Scientist: How does a nanobody grip a patch made largely of prolines, aromatic rings and alanines, with little charge to pair with? That is the problem posed by this site on a PEGA domain-containing protein from Massilia arenosa.

The target sequence is: MSKGSGNAVAKSASKPVAKTGRVSLAVLPWGSVTVDGASKGVTPPLKTLNLAPGRHEIKITNPAYAPYTATVTVDEGKTVTVARNFAAPN

The starting nanobody is: EVQLVESGGGLVQPGGSLRLSCTASGMIVSNNVMGWYRQAPGNQRELAATIFNSGYTFYADSVKGRFTISRDKNTVYLQMNSLKPEDTAVYYCHLADIYSDGSIKGYWGQGTQVTVSS

Predicted structure:
């Protein structure tokens, strides 16, 4: 089986072997997390995301509150924190 | 369609206790979060406590140590001890159904009045 760098692996349904960065989630009391339109699960227990380097839109929803959206830049081997306390007093 | 029925509110003196209950009926998914929110006159609705179907809990700082949330399947309870006048509010039950595709649907109860007064 031949493997073309980046293309052959990508076309056979596996994602490119990517160097990744990390997003640490700190959400209270809880939220459903969507990254670039794709659902990633509920935090908690979800606490970290491994994402390709670059810009990502992170949407956090909880039906008792207005949605929260953050745009983050993920750098290879680094961690950025996305925090939202929905329960904070206004 | 989900329906939430609260009970247990009432009038109580400072330092007293009340136990709220809320039963959810209808199409409820297994991955869900129930909770209690409260709204005093002139204020925004605020969280008091939440509990996941897994048992994980969260409390607002203003009630921590005095209120205890618990659940039995689709019934959630709020044990409110050491009640203060500032706890006076309408208490609302909330249920969030969390679907496998990541979507969430939320439901509110009608509310039950809690009044803490001499």
């Amino acid at each position: 089986m031949s493997k073309g760098s980046g293309n052959a692996v990508a076309k056979s349904a596996s994602k490119p072997v990517a160097k990744t960065g990390r997003v640490s989630l700190a959400v209270l009391p809880w939220g459903s997390v969507t990254v670039d339109g794709a659902s990633k699960g509920v935090t908690p227990p979800l606490k970290t995301l491994n994402l390709a380097p670059g810009r990502h839109e992170i949407k956090i929803t909880n039906p008792a509150y207005a949605p929260y959206t953050a745009t983050v830049t993920v750098d290879e081997g680094k961690t950025v924190t996305v925090a939202r306390n929905f329960a904070a007093p206004n | 369609e989900v329906q939430l029925v609260e009970s247990g509110g009432g009038l109580v003196q400072p330092g007293g206790s009340l136990r709220l209950s809320c039963t959810a009926s209808g199409m409820i998914v297994s991955n869900n979060v129930m909770g209690w929110y409260r709204q005093a006159p002139g204020n925004q609705r605020e969280l008091a406590a939440t509990i996941f179907n897994s048992g994980y809990t969260f409390y607002a700082d203003s009630v921590k140590g005095r209120f205890t949330i618990s659940r039995d399947k689709n019934t959630v309870y709020l044990q409110m001890n050491s009640l203060k006048p500032e706890d006076t509010a309408v208490y609302y039950c909330h249920l969030a159904d969390i679907y496998s595709d990541g979507s969430i649907k939320g439901y509110w109860g009608q509310g039950t009045q809690v009044t803490v007064s001499s």

Colleague: Such a surface generally calls for nonpolar side chains of matching shape. All structures and binding outcomes here are computed, and none has experimental support. Numbering runs sequentially along each chain, without an antibody scheme. Each mutant is compared with the parent, the best design so far.

Scientist: What does V33I do? The binder's V33, in CDR1, rests against the target's W30.

Colleague: Predicted binding is stronger, so this mutant becomes the parent. I33 keeps the W30 contact, although the binder's I98 loses its own. The extra carbon probably fills space beside the indole ring while preserving valine's branching near the backbone.

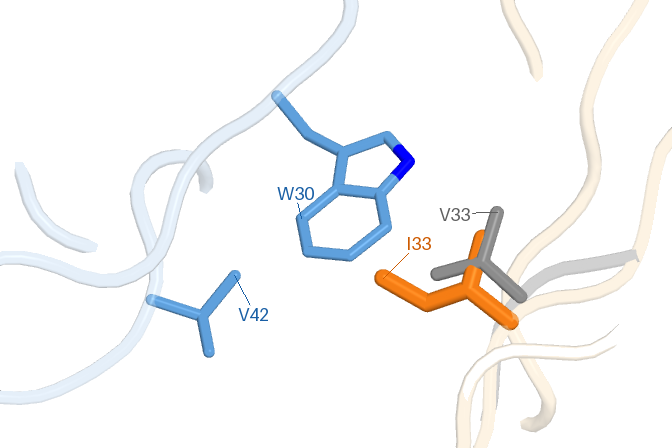
V33I near target W30 and V42, with the old side chain in gray, the new one in orange and target residues in blue. Each close-up shows one of several predicted models, with close polar atoms joined by dashes; the description keeps to bonds found in a majority of the models.

Scientist: And F58M? That CDR2 phenylalanine lies against the target's L28 and P29.

Colleague: It gives weaker predicted binding, and the mutation is dropped. The mutant cannot be placed reliably on the target. Methionine is also nonpolar, but its flexible chain may be a poor substitute for a flat ring against proline.

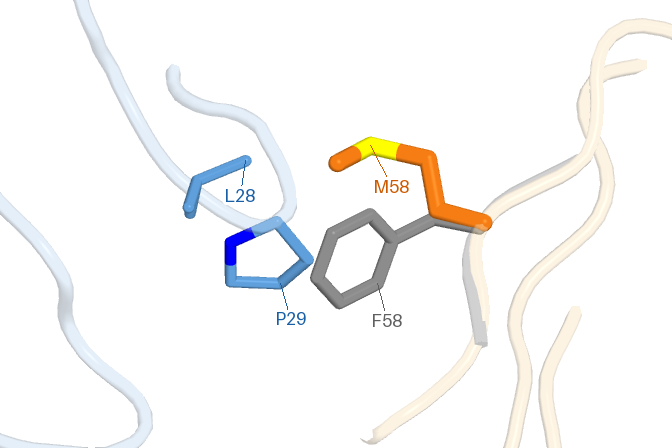
F58M beside target L28 and P29.

Scientist: F52, also in CDR2, contacts the target's W30 and P44. What happens with F52L?

Colleague: Predicted binding is much weaker, with no dependable bound arrangement, so F52 stays. Leucine presumably lacks the reach and broad face needed to lie against both tryptophan and proline.

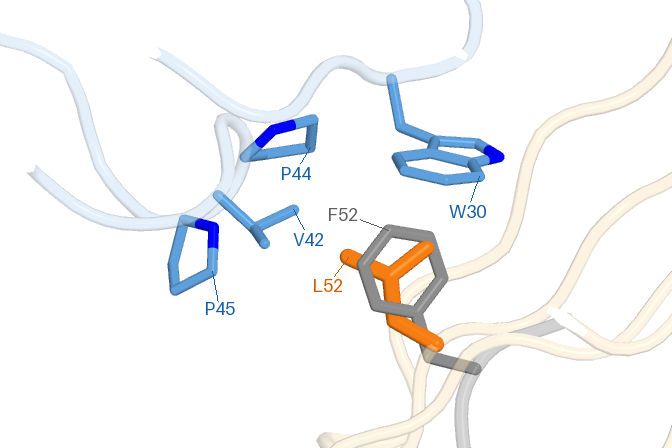
F52L with target W30, V42, P44 and P45.

Scientist: How about G106S in CDR3, where the glycine only grazes the target's P63?

Colleague: The parent stands, because predicted binding weakens. S106 does settle against P63, but the binder's I104 loses the target's S32. The added side chain may nudge the loop, so a new contact need not be a net gain.

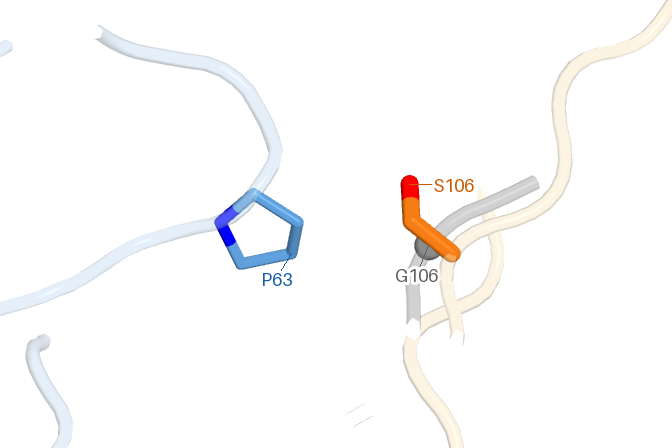
G106S next to target P63.

Scientist: Consider Y56N+I104R. Y56 in CDR2 meets the target's P44, and I104 in CDR3 meets its W30, S32 and P63.

Colleague: Together they make predicted binding far weaker, and neither is kept. No trustworthy complex emerges. Losing a ring against proline and bringing a charge into a mostly nonpolar patch could each be costly, but this pair cannot separate the effects.

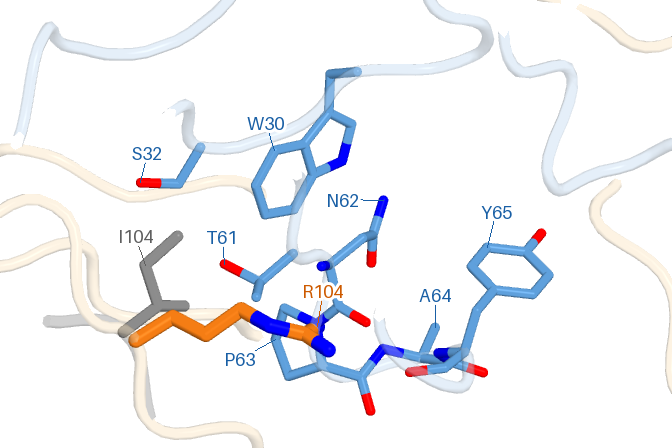
I104R, laid onto the parent's pose, with target W30, S32, T61, N62, P63, A64 and Y65.

Scientist: What about F58Y+A96V? F58 sits on the target's L28 and P29, and A96 in CDR3 touches its W30 and P63.

Colleague: This pair strengthens predicted binding and joins V33I in the parent. Both new residues keep the same partners. Tyrosine preserves the ring and adds a hydroxyl, while valine may fill more of the space between W30 and P63. Either or both could be responsible.

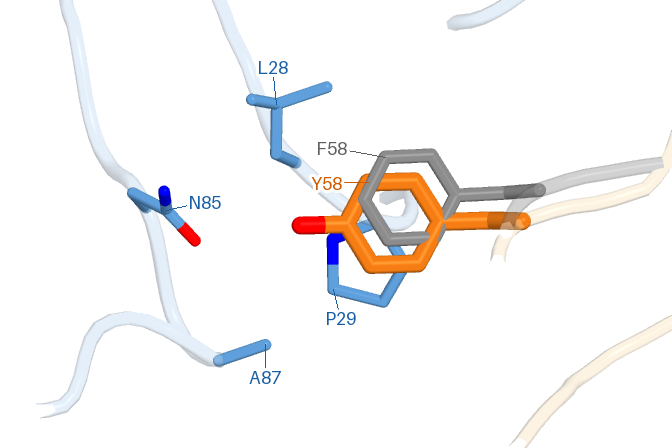
F58Y with target L28, P29, N85 and A87.

Scientist: The binder's T50, in CDR2, just brushes the target's P29 and W30. How does T50K fare?

Colleague: Much weaker binding is predicted, so threonine remains. The mutant finds no convincing placement. A light contact does not imply spare room, and a long, charged lysine probably crowds these rings with nothing nearby to offset its charge.

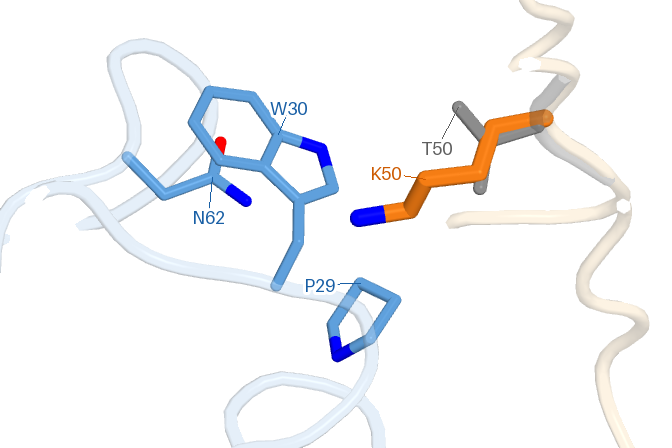
T50K, laid onto the parent's pose, near target P29, W30 and N62.

Scientist: In this parent, I104 contacts the target's W30, S32, T61 and P63. What does I104T do?

Colleague: Predicted binding is about the same, and the parent is retained. T104 keeps only P63, and the binder's H94 loses its contact with that proline. Meanwhile, the backbone of the binder's G102 gains a hydrogen bond to the target's S32, which may offset the lost packing.

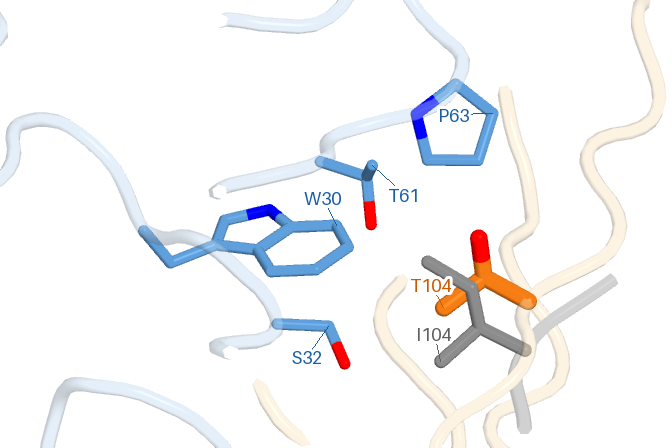
I104T with target W30, S32, T61 and P63.

Scientist: And I33L, at the CDR1 position that leans on the target's W30?

Colleague: Predicted binding becomes far weaker, and I33 stays. The model no longer gives a reliable complex. Leucine has the same atoms as isoleucine but branches farther out, so this spot appears to favor the near-backbone branching that valine and isoleucine share.

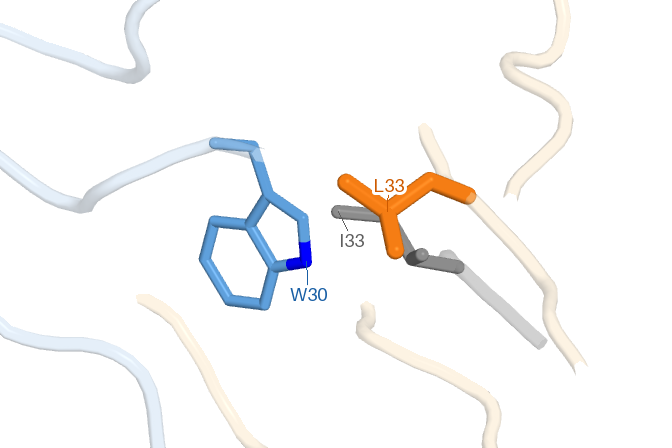
I33L beside target W30.

Scientist: The binder's Y58 lies on the target's L28 and P29. What comes of Y58W?

Colleague: Much weaker predicted binding, so tyrosine is kept. W58 holds P29 but trades L28 for A87, and the nanobody shifts on the target. Binder Y37 loses target Y65, binder H94 loses A64, and binder V96 loses P63. Taken with methionine, this suggests the position suits a single aromatic ring, with an indole too bulky to fit.

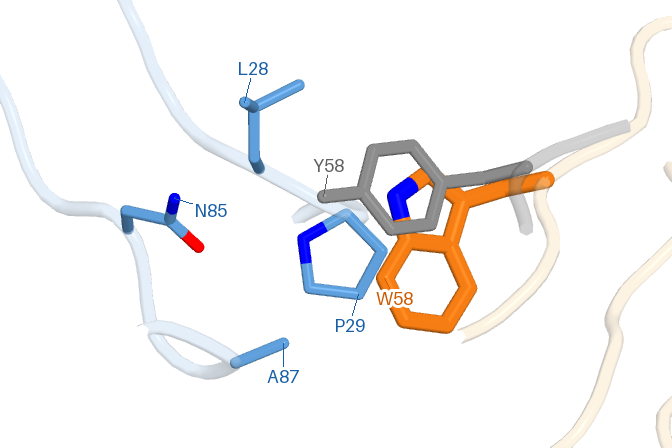
Y58W with target L28, P29, N85 and A87.

Scientist: G102 in CDR3 makes only glancing contact with the target's S32 and S39. What about G102I?

Colleague: Binding is predicted to be far weaker, and the glycine stays. No credible binding mode appears. Isoleucine may crowd the target's strands, or prevent a backbone turn that glycine makes easily.

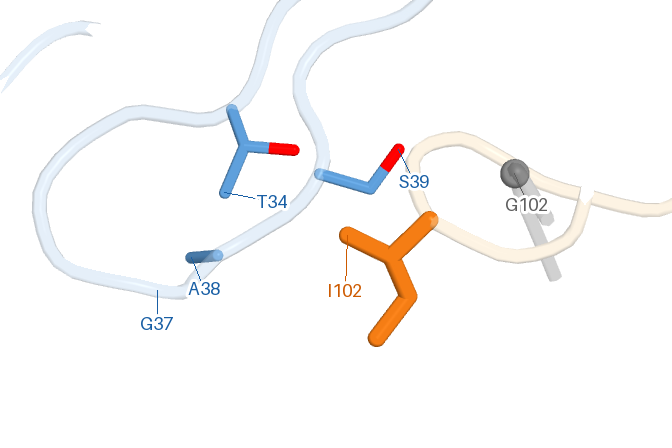
G102I, laid onto the parent's pose, near target T34, G37, A38 and S39.

Scientist: K105, also in CDR3, has no consistent contact with the target. What happens with K105P?

Colleague: Predicted binding gets stronger, and P105 is carried into the parent. It makes no lasting contact either, but the packing around it changes. The binder's I98 regains the target's W30, while I104 loses W30 and H94 loses P63. Those exchanges alone do not explain the gain, though proline may steady the loop in a useful shape.

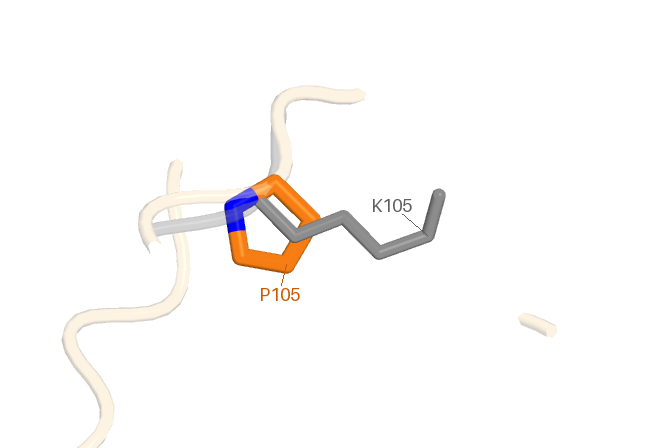
K105P, with no target residue close enough to be drawn.

Scientist: The binder's G102 still skims the target's S32 and S39. How does G102L compare with this parent?

Colleague: It is much weaker in predicted binding and is set aside. Its position on the target is unresolved. Since isoleucine and leucine both do poorly, bulk or the loss of glycine's backbone freedom is a likelier cause than branching.

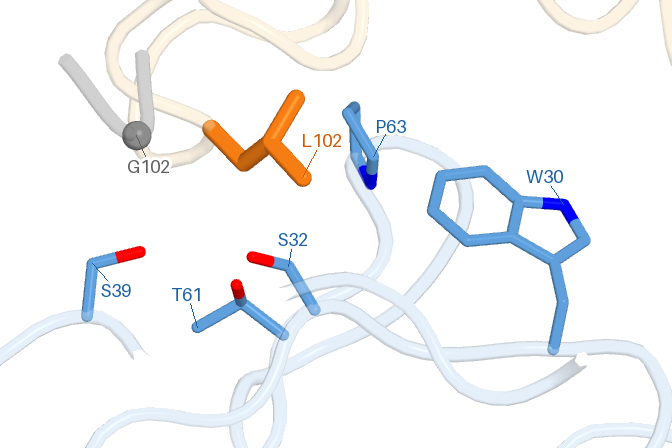
G102L, laid onto the parent's pose, with target W30, S32, S39, T61 and P63.

Scientist: With P105 present, the binder's I104 touches the target's S32, T61 and P63. What does I104T do here?

Colleague: In this background predicted binding is far weaker, so I104 remains. T104 contacts W30 in place of those partners, and the binder's I98 loses W30. The same mutation was neutral before K105P. Perhaps the stiffer loop cannot adjust to compensate for a smaller, more polar residue.

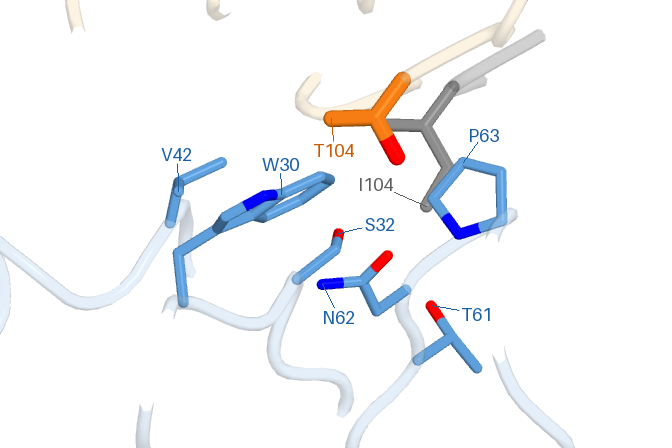
I104T with target W30, S32, V42, T61, N62 and P63.

Scientist: What about H94L? That CDR3 histidine sits against the target's A64.

Colleague: Predicted binding is essentially unchanged, and histidine is retained. L94 only grazes A64, which suggests that close packing at this position contributes little.

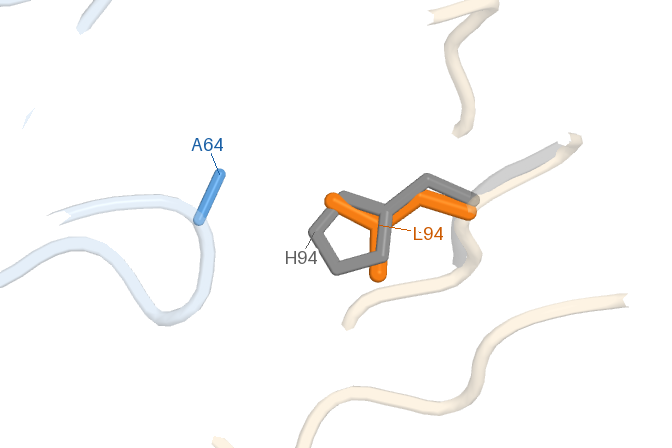
H94L beside target A64.

Scientist: And V29F+N53T? Neither the binder's V29 in CDR1 nor its N53 in CDR2 touches the target consistently.

Colleague: The pair leaves predicted binding about level, and neither is adopted. F29 and T53 also stay out of regular contact, which probably explains the lack of effect.

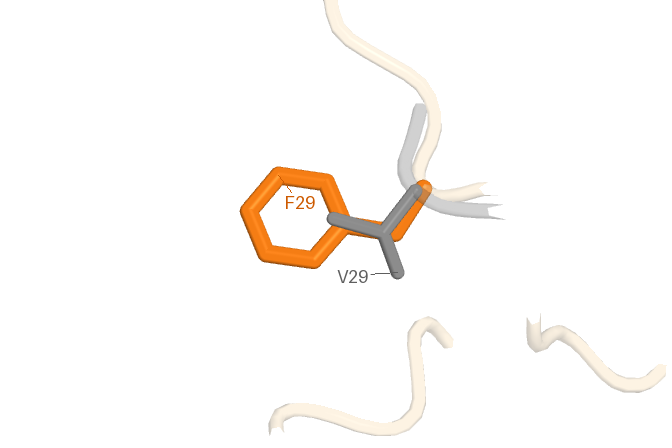
V29F, with no target residue near enough to be drawn.

Scientist: Which design comes out best overall?

Colleague: The one carrying V33I+F58Y+A96V+K105P. Its predicted binding is much stronger than that of the starting nanobody, although confidence in the modelled interface is only moderate.

Its sequence is: EVQLVESGGGLVQPGGSLRLSCTASGMIVSNNIMGWYRQAPGNQRELAATIFNSGYTYYADSVKGRFTISRDKNTVYLQMNSLKPEDTAVYYCHLVDIYSDGSIPGYWGQGTQVTVSS

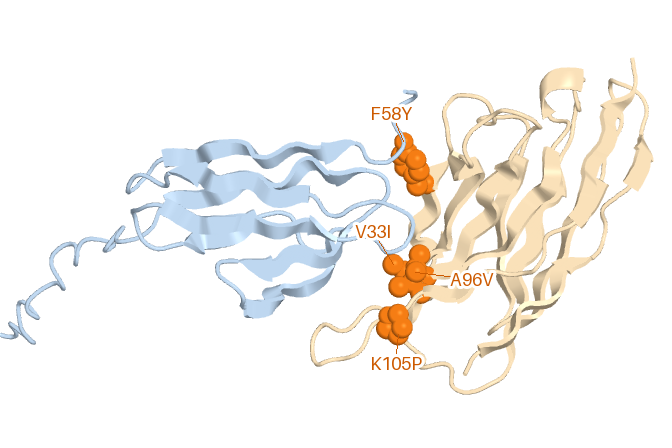
The final complex, with the target in pale blue, the binder in pale orange and side chains that differ from the start as orange spheres.

Scientist: So what does this target want from a binder?

Colleague: The predictions favor closely fitted nonpolar side chains around the target's W30, supplied by the binder's I33, F52, V96 and I98. They favor single aromatic rings against the target's prolines, with F52 and Y56 on P44 and Y58 on P29 and L28. The binder's V96 and I104 cover P63, and isoleucine at 104 matters especially once proline occupies 105. Framework residues complete the surface, with L47 on the target's P29, Y37 on A64 and Y65, and W108 on A64.

The predictions also favor keeping glycine at binder positions 102 and 106. They argue against leucine at 33 or 52, methionine or tryptophan at 58, lysine at 50, and Y56N+I104R as a pair. Being nonpolar is not enough at this site: a side chain also needs the size and shape that fit its place.